Our target is a PPPDE domain-containing protein from the leotiomyceta group of fungi, and the sequence shown may be just one domain of it. The site we are concerned with is a strand lying beside a helix, together with the loops around them, and the binder is a nanobody.

Here is the target: MSRYSFSIITYDRGERWDAPTKKKPYHWAFFLQTSTTSNVGHAFQLRGMPGAFYYSGEEAVDVSKSGSKNGQLEVGSVPVEKYERFKQLLRAVPIDNVESSRWNCQNWSLAALDWLRAEGFIAEEYPNNVIQYWLREDQ

And here is the starting nanobody: DVQLQASGGGSVQAGGSLRLSCVASQNLSSNVEMGWYRQVPGSQRERVALIMGPLKWYAGSVEGRFTISRDNAKNSIYLQMNNLKPEDSAVYYCRALLDRDYWGQGTQVTVSS

Structure prediction before any mutation:
Amino acid sequence: MSRYSFSIITYDRGERWDAPTKKKPYHWAFFLQTSTTSNVGHAFQLRGMPGAFYYSGEEAVDVSKSGSKNGQLEVGSVPVEKYERFKQLLRAVPIDNVESSRWNCQNWSLAALDWLRAEGFIAEEYPNNVIQYWLREDQ
Amino acid sequence: DVQLQASGGGSVQAGGSLRLSCVASQNLSSNVEMGWYRQVPGSQRERVALIMGPLKWYAGSVEGRFTISRDNAKNSIYLQMNNLKPEDSAVYYCRALLDRDYWGQGTQVTVSS
């Protein structure tokens, strides 16, 4: 294997308490599949809540075991020899912890995608608005 | 107007495999969003798998078991469905999004335990 498959996984967080017919924004996680025969790999995601977001780096996961997984979008790949560069880029993505901000894990992910796209890890013809459309909550 | 014809459904036991086919009546660019949806009676139609150029999306319930693919020479998309479960039983519809939605007639998949 010369490249890790790169996906965005969305997780359903249920409905808004103040608007029961509307879903909470999905949680997004990046996933690099490291096994050719299983759903095992590394996840990369923002954790916490507004005002207290944090990024804990690489997480070993088996994505087949999540009950809240909504979907998975394959968006590109990362050369194995560039895996440390991929992690370095994600560590550097700014986190906005202004509590009154509407900024969330999806904003972090979209900013990260811009940097990853510049490295050639993302399919070039598919900008952030296409990805957002495919991962939207109102499907 | 584009017409889509879905086929390949049937009955299988749990753990089995099926391959669905959807043939378009005319050539469609690989950048046209196409995909598979499914519906059980009494429920809304749900997205199963989508394809547009190099992008592929899968519902969480089918990821790792289903594979969507496109063969432009045959004006077709496919859904390879492995390790089928009773909860995969539904009518599967093919869709293409151009100036509007175009839907196939559907093909029944039935998975018995």

Nothing here is measured: the structures of the complexes are predicted, and each effect on binding is read from a computed assessment of the interface. Residues are numbered sequentially along each chain, without any antibody numbering scheme.

On the target, the strand runs from Asn70 to Gly76, the helix carries Val130 and Trp134, and a neighbouring loop supplies Glu125 and Tyr126. The nanobody's Lys56, Tyr58 and Gly60 make backbone hydrogen bonds along that strand, while its Glu33, Leu50, Met52, Leu55 and Trp57 gather around the target's Trp134. Each step makes one mutation in the best design so far, which we call the template, and is compared with it.

We begin in CDR1 with Glu33Phe, and the modelled interaction gets much weaker. The binder's glutamate both hydrogen-bonds to the target's Trp134 and rests against it. With phenylalanine, no reliable complex is predicted, so there are no new contacts to inspect. The ring cannot make that hydrogen bond, and it may also be too bulky for the space.

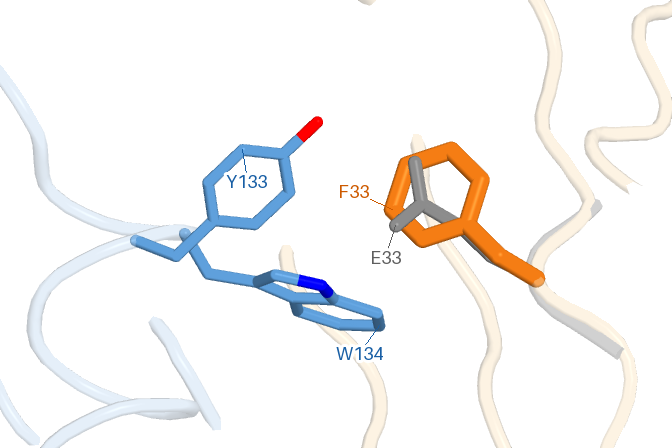
Glu33Phe laid onto the earlier design's pose near Tyr133 and Trp134, with the old side chain in gray, the new one in orange and target residues in blue. Here and below, any dashes link polar atoms that lie close in one sampled model; only those that persist from model to model count as bonds in the text.

Moving to CDR2, Leu55Asp also weakens the predicted interaction sharply. The leucine lies against the target's Val75, Tyr126 and Trp134, a largely hydrophobic patch, and the aspartate variant finds no dependable pose. Burying a short, charged side chain there would probably cost water contacts with little in return.

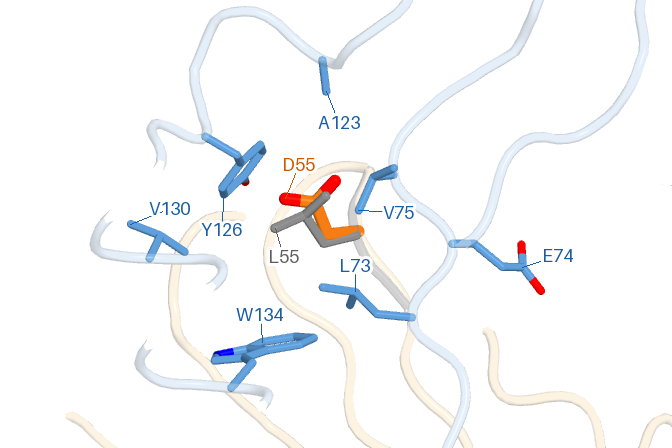
Leu55Asp laid onto the earlier design's pose, with target residues including Val75, Tyr126 and Trp134.

Next door, Pro54Asp gives a far weaker modelled interaction. Proline sits against the target's Glu125 and Tyr126, whereas the aspartate version cannot be placed with confidence. A likely reason is that it brings a negative charge up to Glu125 while giving up a nonpolar contact with the tyrosine.

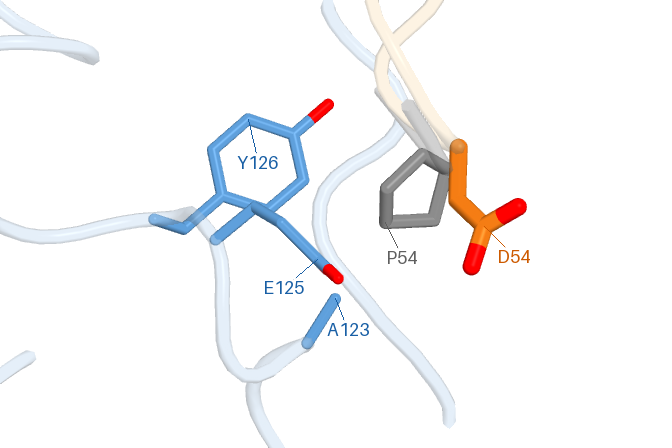
Pro54Asp beside the target's Ala123, Glu125 and Tyr126.

With Leu55Thr, the computed interaction is again much weaker, and no convincing arrangement replaces the leucine's packing. Threonine is neutral, so charge cannot be the whole story at this position. Like aspartate, it is shorter and more polar than leucine, which suggests that the patch needs nonpolar reach.

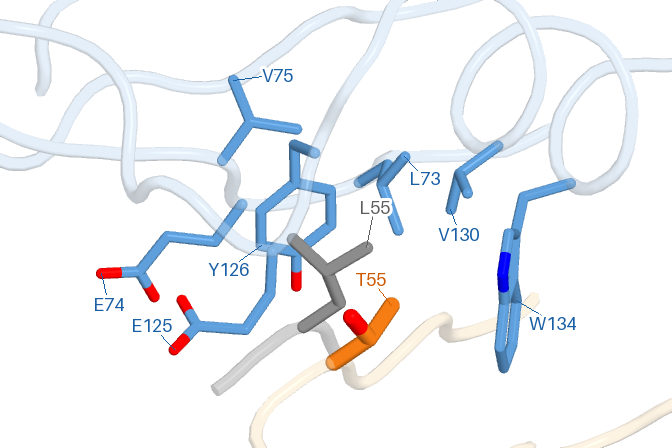
Leu55Thr among target residues including Leu73, Val75, Tyr126 and Trp134.

Now Met52Arg, and the modelled interaction becomes much stronger. Methionine touches the target's Tyr126 and Trp134, while arginine packs against Trp134 alone, so the contacts do not explain the gain. A positively charged guanidinium group can interact favorably with an indole ring, but that is only a possibility here. Arg52 goes into the template.

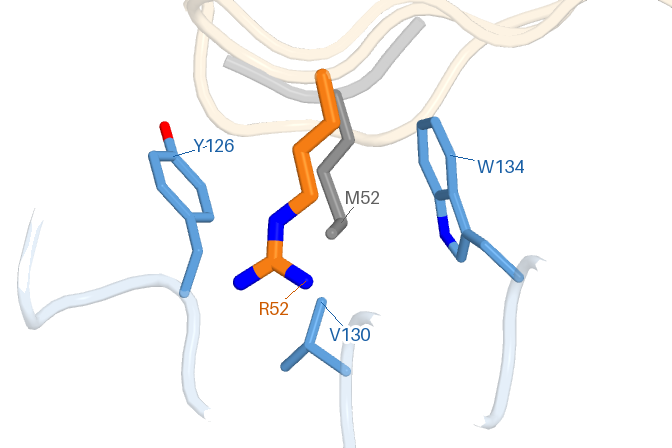
Met52Arg with the target's Tyr126, Val130 and Trp134.

On this new template, Glu33Tyr makes the predicted interaction far weaker. The glutamate's hydrogen bond and packing with the target's Trp134 give way to a complex with no trustworthy pose. Tyrosine offers a hydroxyl group yet fares like phenylalanine, which points toward ring size as the shared difficulty.

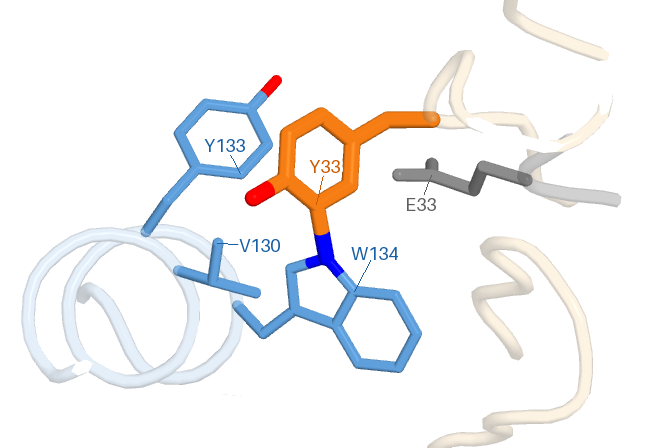
Glu33Tyr near the target's Val130, Tyr133 and Trp134.

Trp57Val brings a large weakening of the modelled interaction. The binder's tryptophan spans Gly71, Gln72 and Leu73 on the target's strand and Trp134 on its helix. The valine variant has no well-defined placement, presumably because so small a side chain cannot connect those two surfaces.

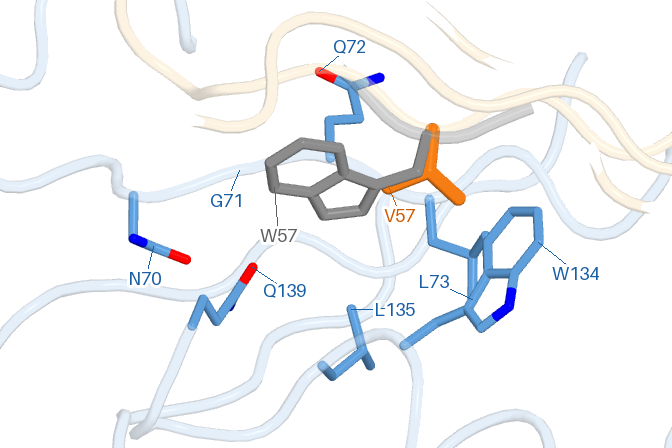
Trp57Val laid onto the earlier design's pose, with target residues including Gly71, Gln72, Leu73 and Trp134.

At the same position, Trp57Leu leaves the computed interaction much weaker as well. Leucine is larger than valine and thoroughly hydrophobic, but again no reliable complex emerges. Hydrophobicity alone seems a poor substitute for the broad, flat face that tryptophan lays across the strand and helix.

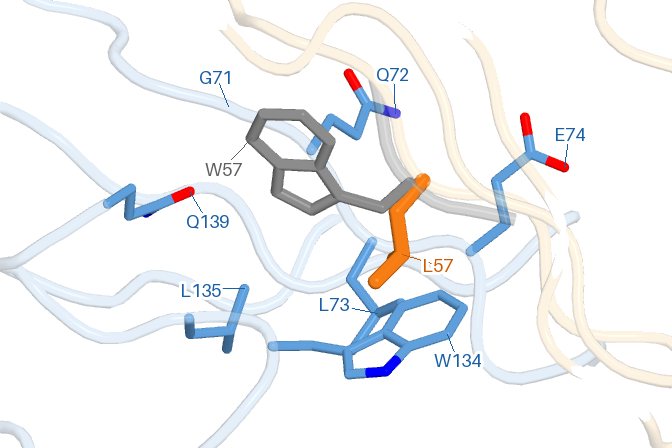
Trp57Leu laid onto the earlier design's pose, near target residues including Gln72, Leu73 and Trp134.

We return to position 55 with Leu55Met, and the modelled interaction gets stronger. Methionine keeps the contacts with the target's Tyr126 and Trp134, lets go of Val75, and reaches Leu73 and Val130. Its longer, unbranched side chain appears to settle further into the hydrophobic patch, consistent with the poor showing of the short polar residues. We carry Met55 forward alongside Arg52.

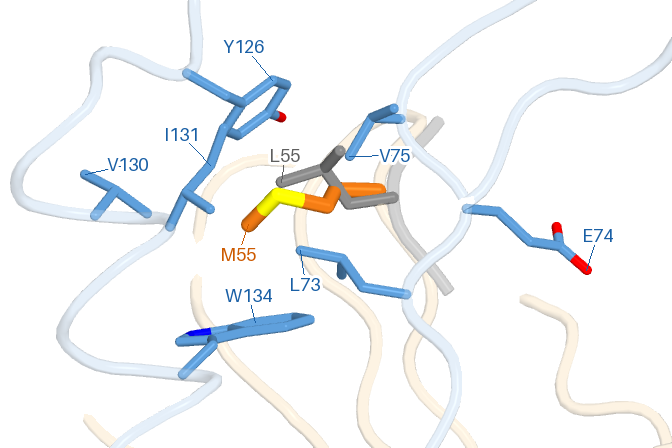
Leu55Met among target residues including Leu73, Val75, Tyr126, Val130 and Trp134.

Pro54Ile strengthens the predicted interaction too. Proline's contact with the target's Glu125 goes, but isoleucine still packs against Tyr126, and its backbone now makes a hydrogen bond to that residue. Nearby, the binder's Lys56 gains packing against the target's Glu74. Replacing proline frees a backbone amide and may let the loop adjust, while the side chain stays nonpolar. Ile54 joins the template.

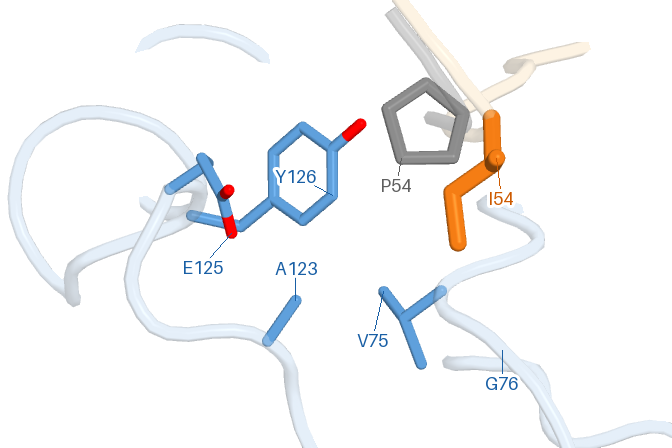
Pro54Ile with target residues including Val75, Glu125 and Tyr126.

From there, Ile54Arg makes the modelled interaction weaker. The isoleucine's packing and backbone hydrogen bond with Tyr126 are lost, and arginine only grazes the target's Ala123, Glu125 and Tyr126. We might expect a salt bridge with Glu125, but none appears. With both charges having fared poorly, this position seems better served by nonpolar contact with the tyrosine.

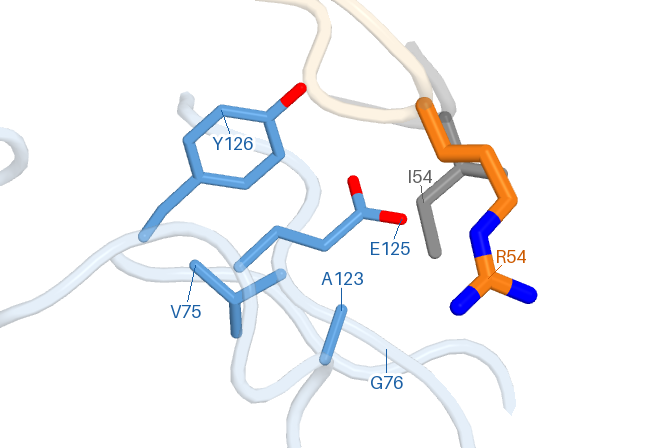
Ile54Arg beside target residues including Ala123, Glu125 and Tyr126.

The predicted interaction also weakens with Leu50Tyr. Both side chains rest against the target's Trp134, so the contacts give no clear reason. Perhaps the larger ring fits less comfortably among the other binder residues around that tryptophan. The template keeps its leucine.

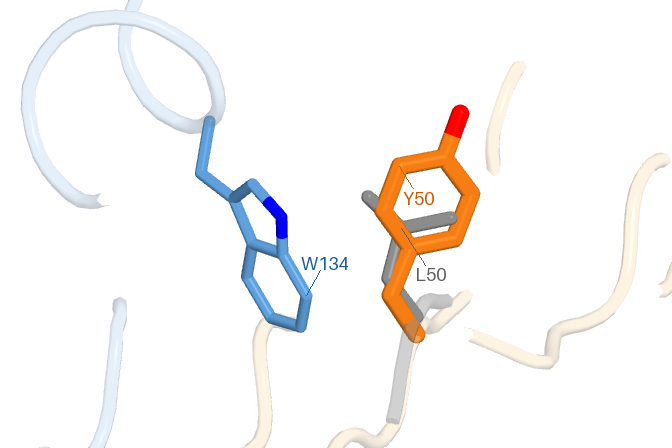
Leu50Tyr next to the target's Trp134.

Back in CDR1, Glu33Ser leaves the modelled interaction essentially unchanged. Serine loses the hydrogen bond to the target's Trp134 and hardly reaches the ring, so that bond appears dispensable, at least in this template. This supports the reading that phenylalanine and tyrosine suffer from their bulk. With nothing gained, Glu33 stays.

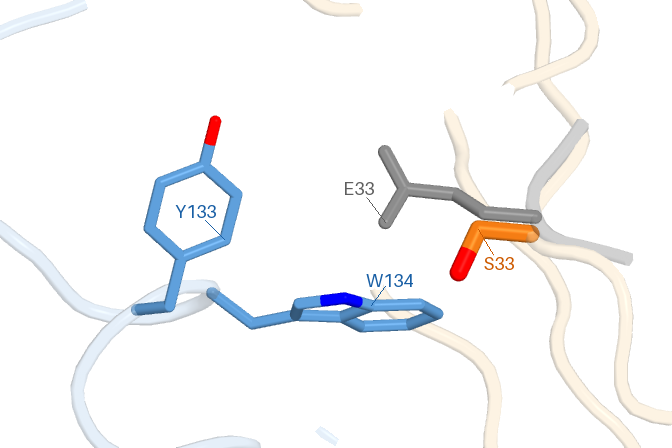
Glu33Ser near the target's Tyr133 and Trp134.

With Arg52Ile, the computed interaction becomes far weaker. In the current template, arginine packs against the target's Trp134 and its backbone hydrogen-bonds to Tyr126, whereas the isoleucine variant yields no credible pose. Methionine and arginine are both long and flexible, so a shorter side chain that branches near the backbone may fit badly here. Losing the charge could contribute as well.

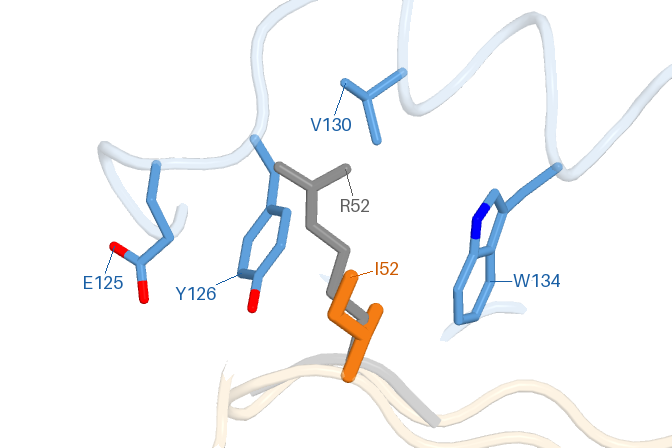
Arg52Ile with the target's Glu125, Tyr126, Val130 and Trp134.

Trp57Leu comes up again, now alongside Arg52, Ile54 and Met55, and the modelled interaction is once more much weaker. This time we have contacts to examine. Leucine holds on to the target's Leu73 and Trp134 but loses Gly71 and Gln72, and new packing between the binder's Tyr58 and the target's Glu74 does not compensate. Coverage of the strand seems to be an important part of what tryptophan provides.

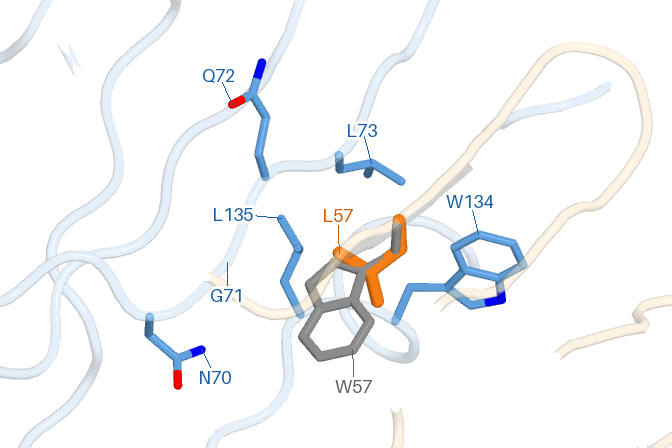
Trp57Leu among target residues including Gly71, Gln72, Leu73 and Trp134.

Trp57His, in turn, greatly weakens the predicted interaction. Histidine retains contact with the target's Gln72, Leu73 and Trp134 and loses Gly71. It is aromatic, but its ring is smaller and more polar, so it probably buries much less nonpolar surface. Trp57 remains in the template.

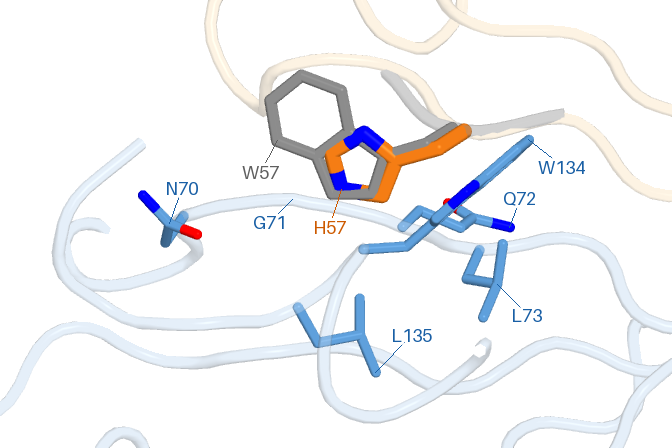
Trp57His among target residues including Gly71, Gln72, Leu73 and Trp134.

The best design overall therefore carries Met52Arg, Pro54Ile and Leu55Met, all in CDR2. Its modelled interaction is much stronger than that of the starting nanobody, and its interface is predicted with confidence.

Its sequence is: DVQLQASGGGSVQAGGSLRLSCVASQNLSSNVEMGWYRQVPGSQRERVALIRGIMKWYAGSVEGRFTISRDNAKNSIYLQMNNLKPEDSAVYYCRALLDRDYWGQGTQVTVSS

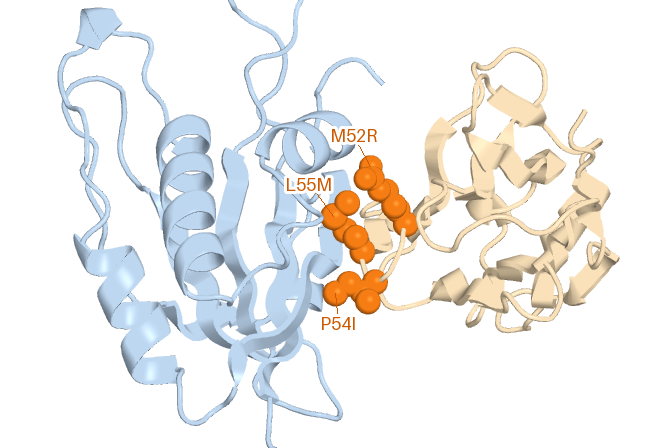
The whole final complex, with the target in pale blue, the binder in pale orange and the side chains that differ from the start as orange spheres.

So what does this target want from a binder? The predictions favor a close fit around its Trp134 and Tyr126, next to a stretch of binder backbone paired with its strand. On the binder, they favor tryptophan at position 57 to span strand and helix, and a long, flexible hydrophobic residue such as methionine at 55. Position 52 does best with arginine, and 54 with isoleucine, which packs on Tyr126 while its backbone makes a hydrogen bond. Leucine is preferred to tyrosine at 50, and either glutamate or serine will serve at 33.

The binder's Lys56, Tyr58 and Gly60 supply the backbone pairing. In its framework, Arg47 hydrogen-bonds to the target's Gln139 and the backbone of Trp134, and Glu63 forms a salt bridge with the target's Lys69. These contacts persist from start to finish, though no step tests them directly.

The predictions argue against aromatic rings at binder position 33, isoleucine at 52, either charge at 54, short polar side chains at 55, and smaller replacements for the tryptophan at 57.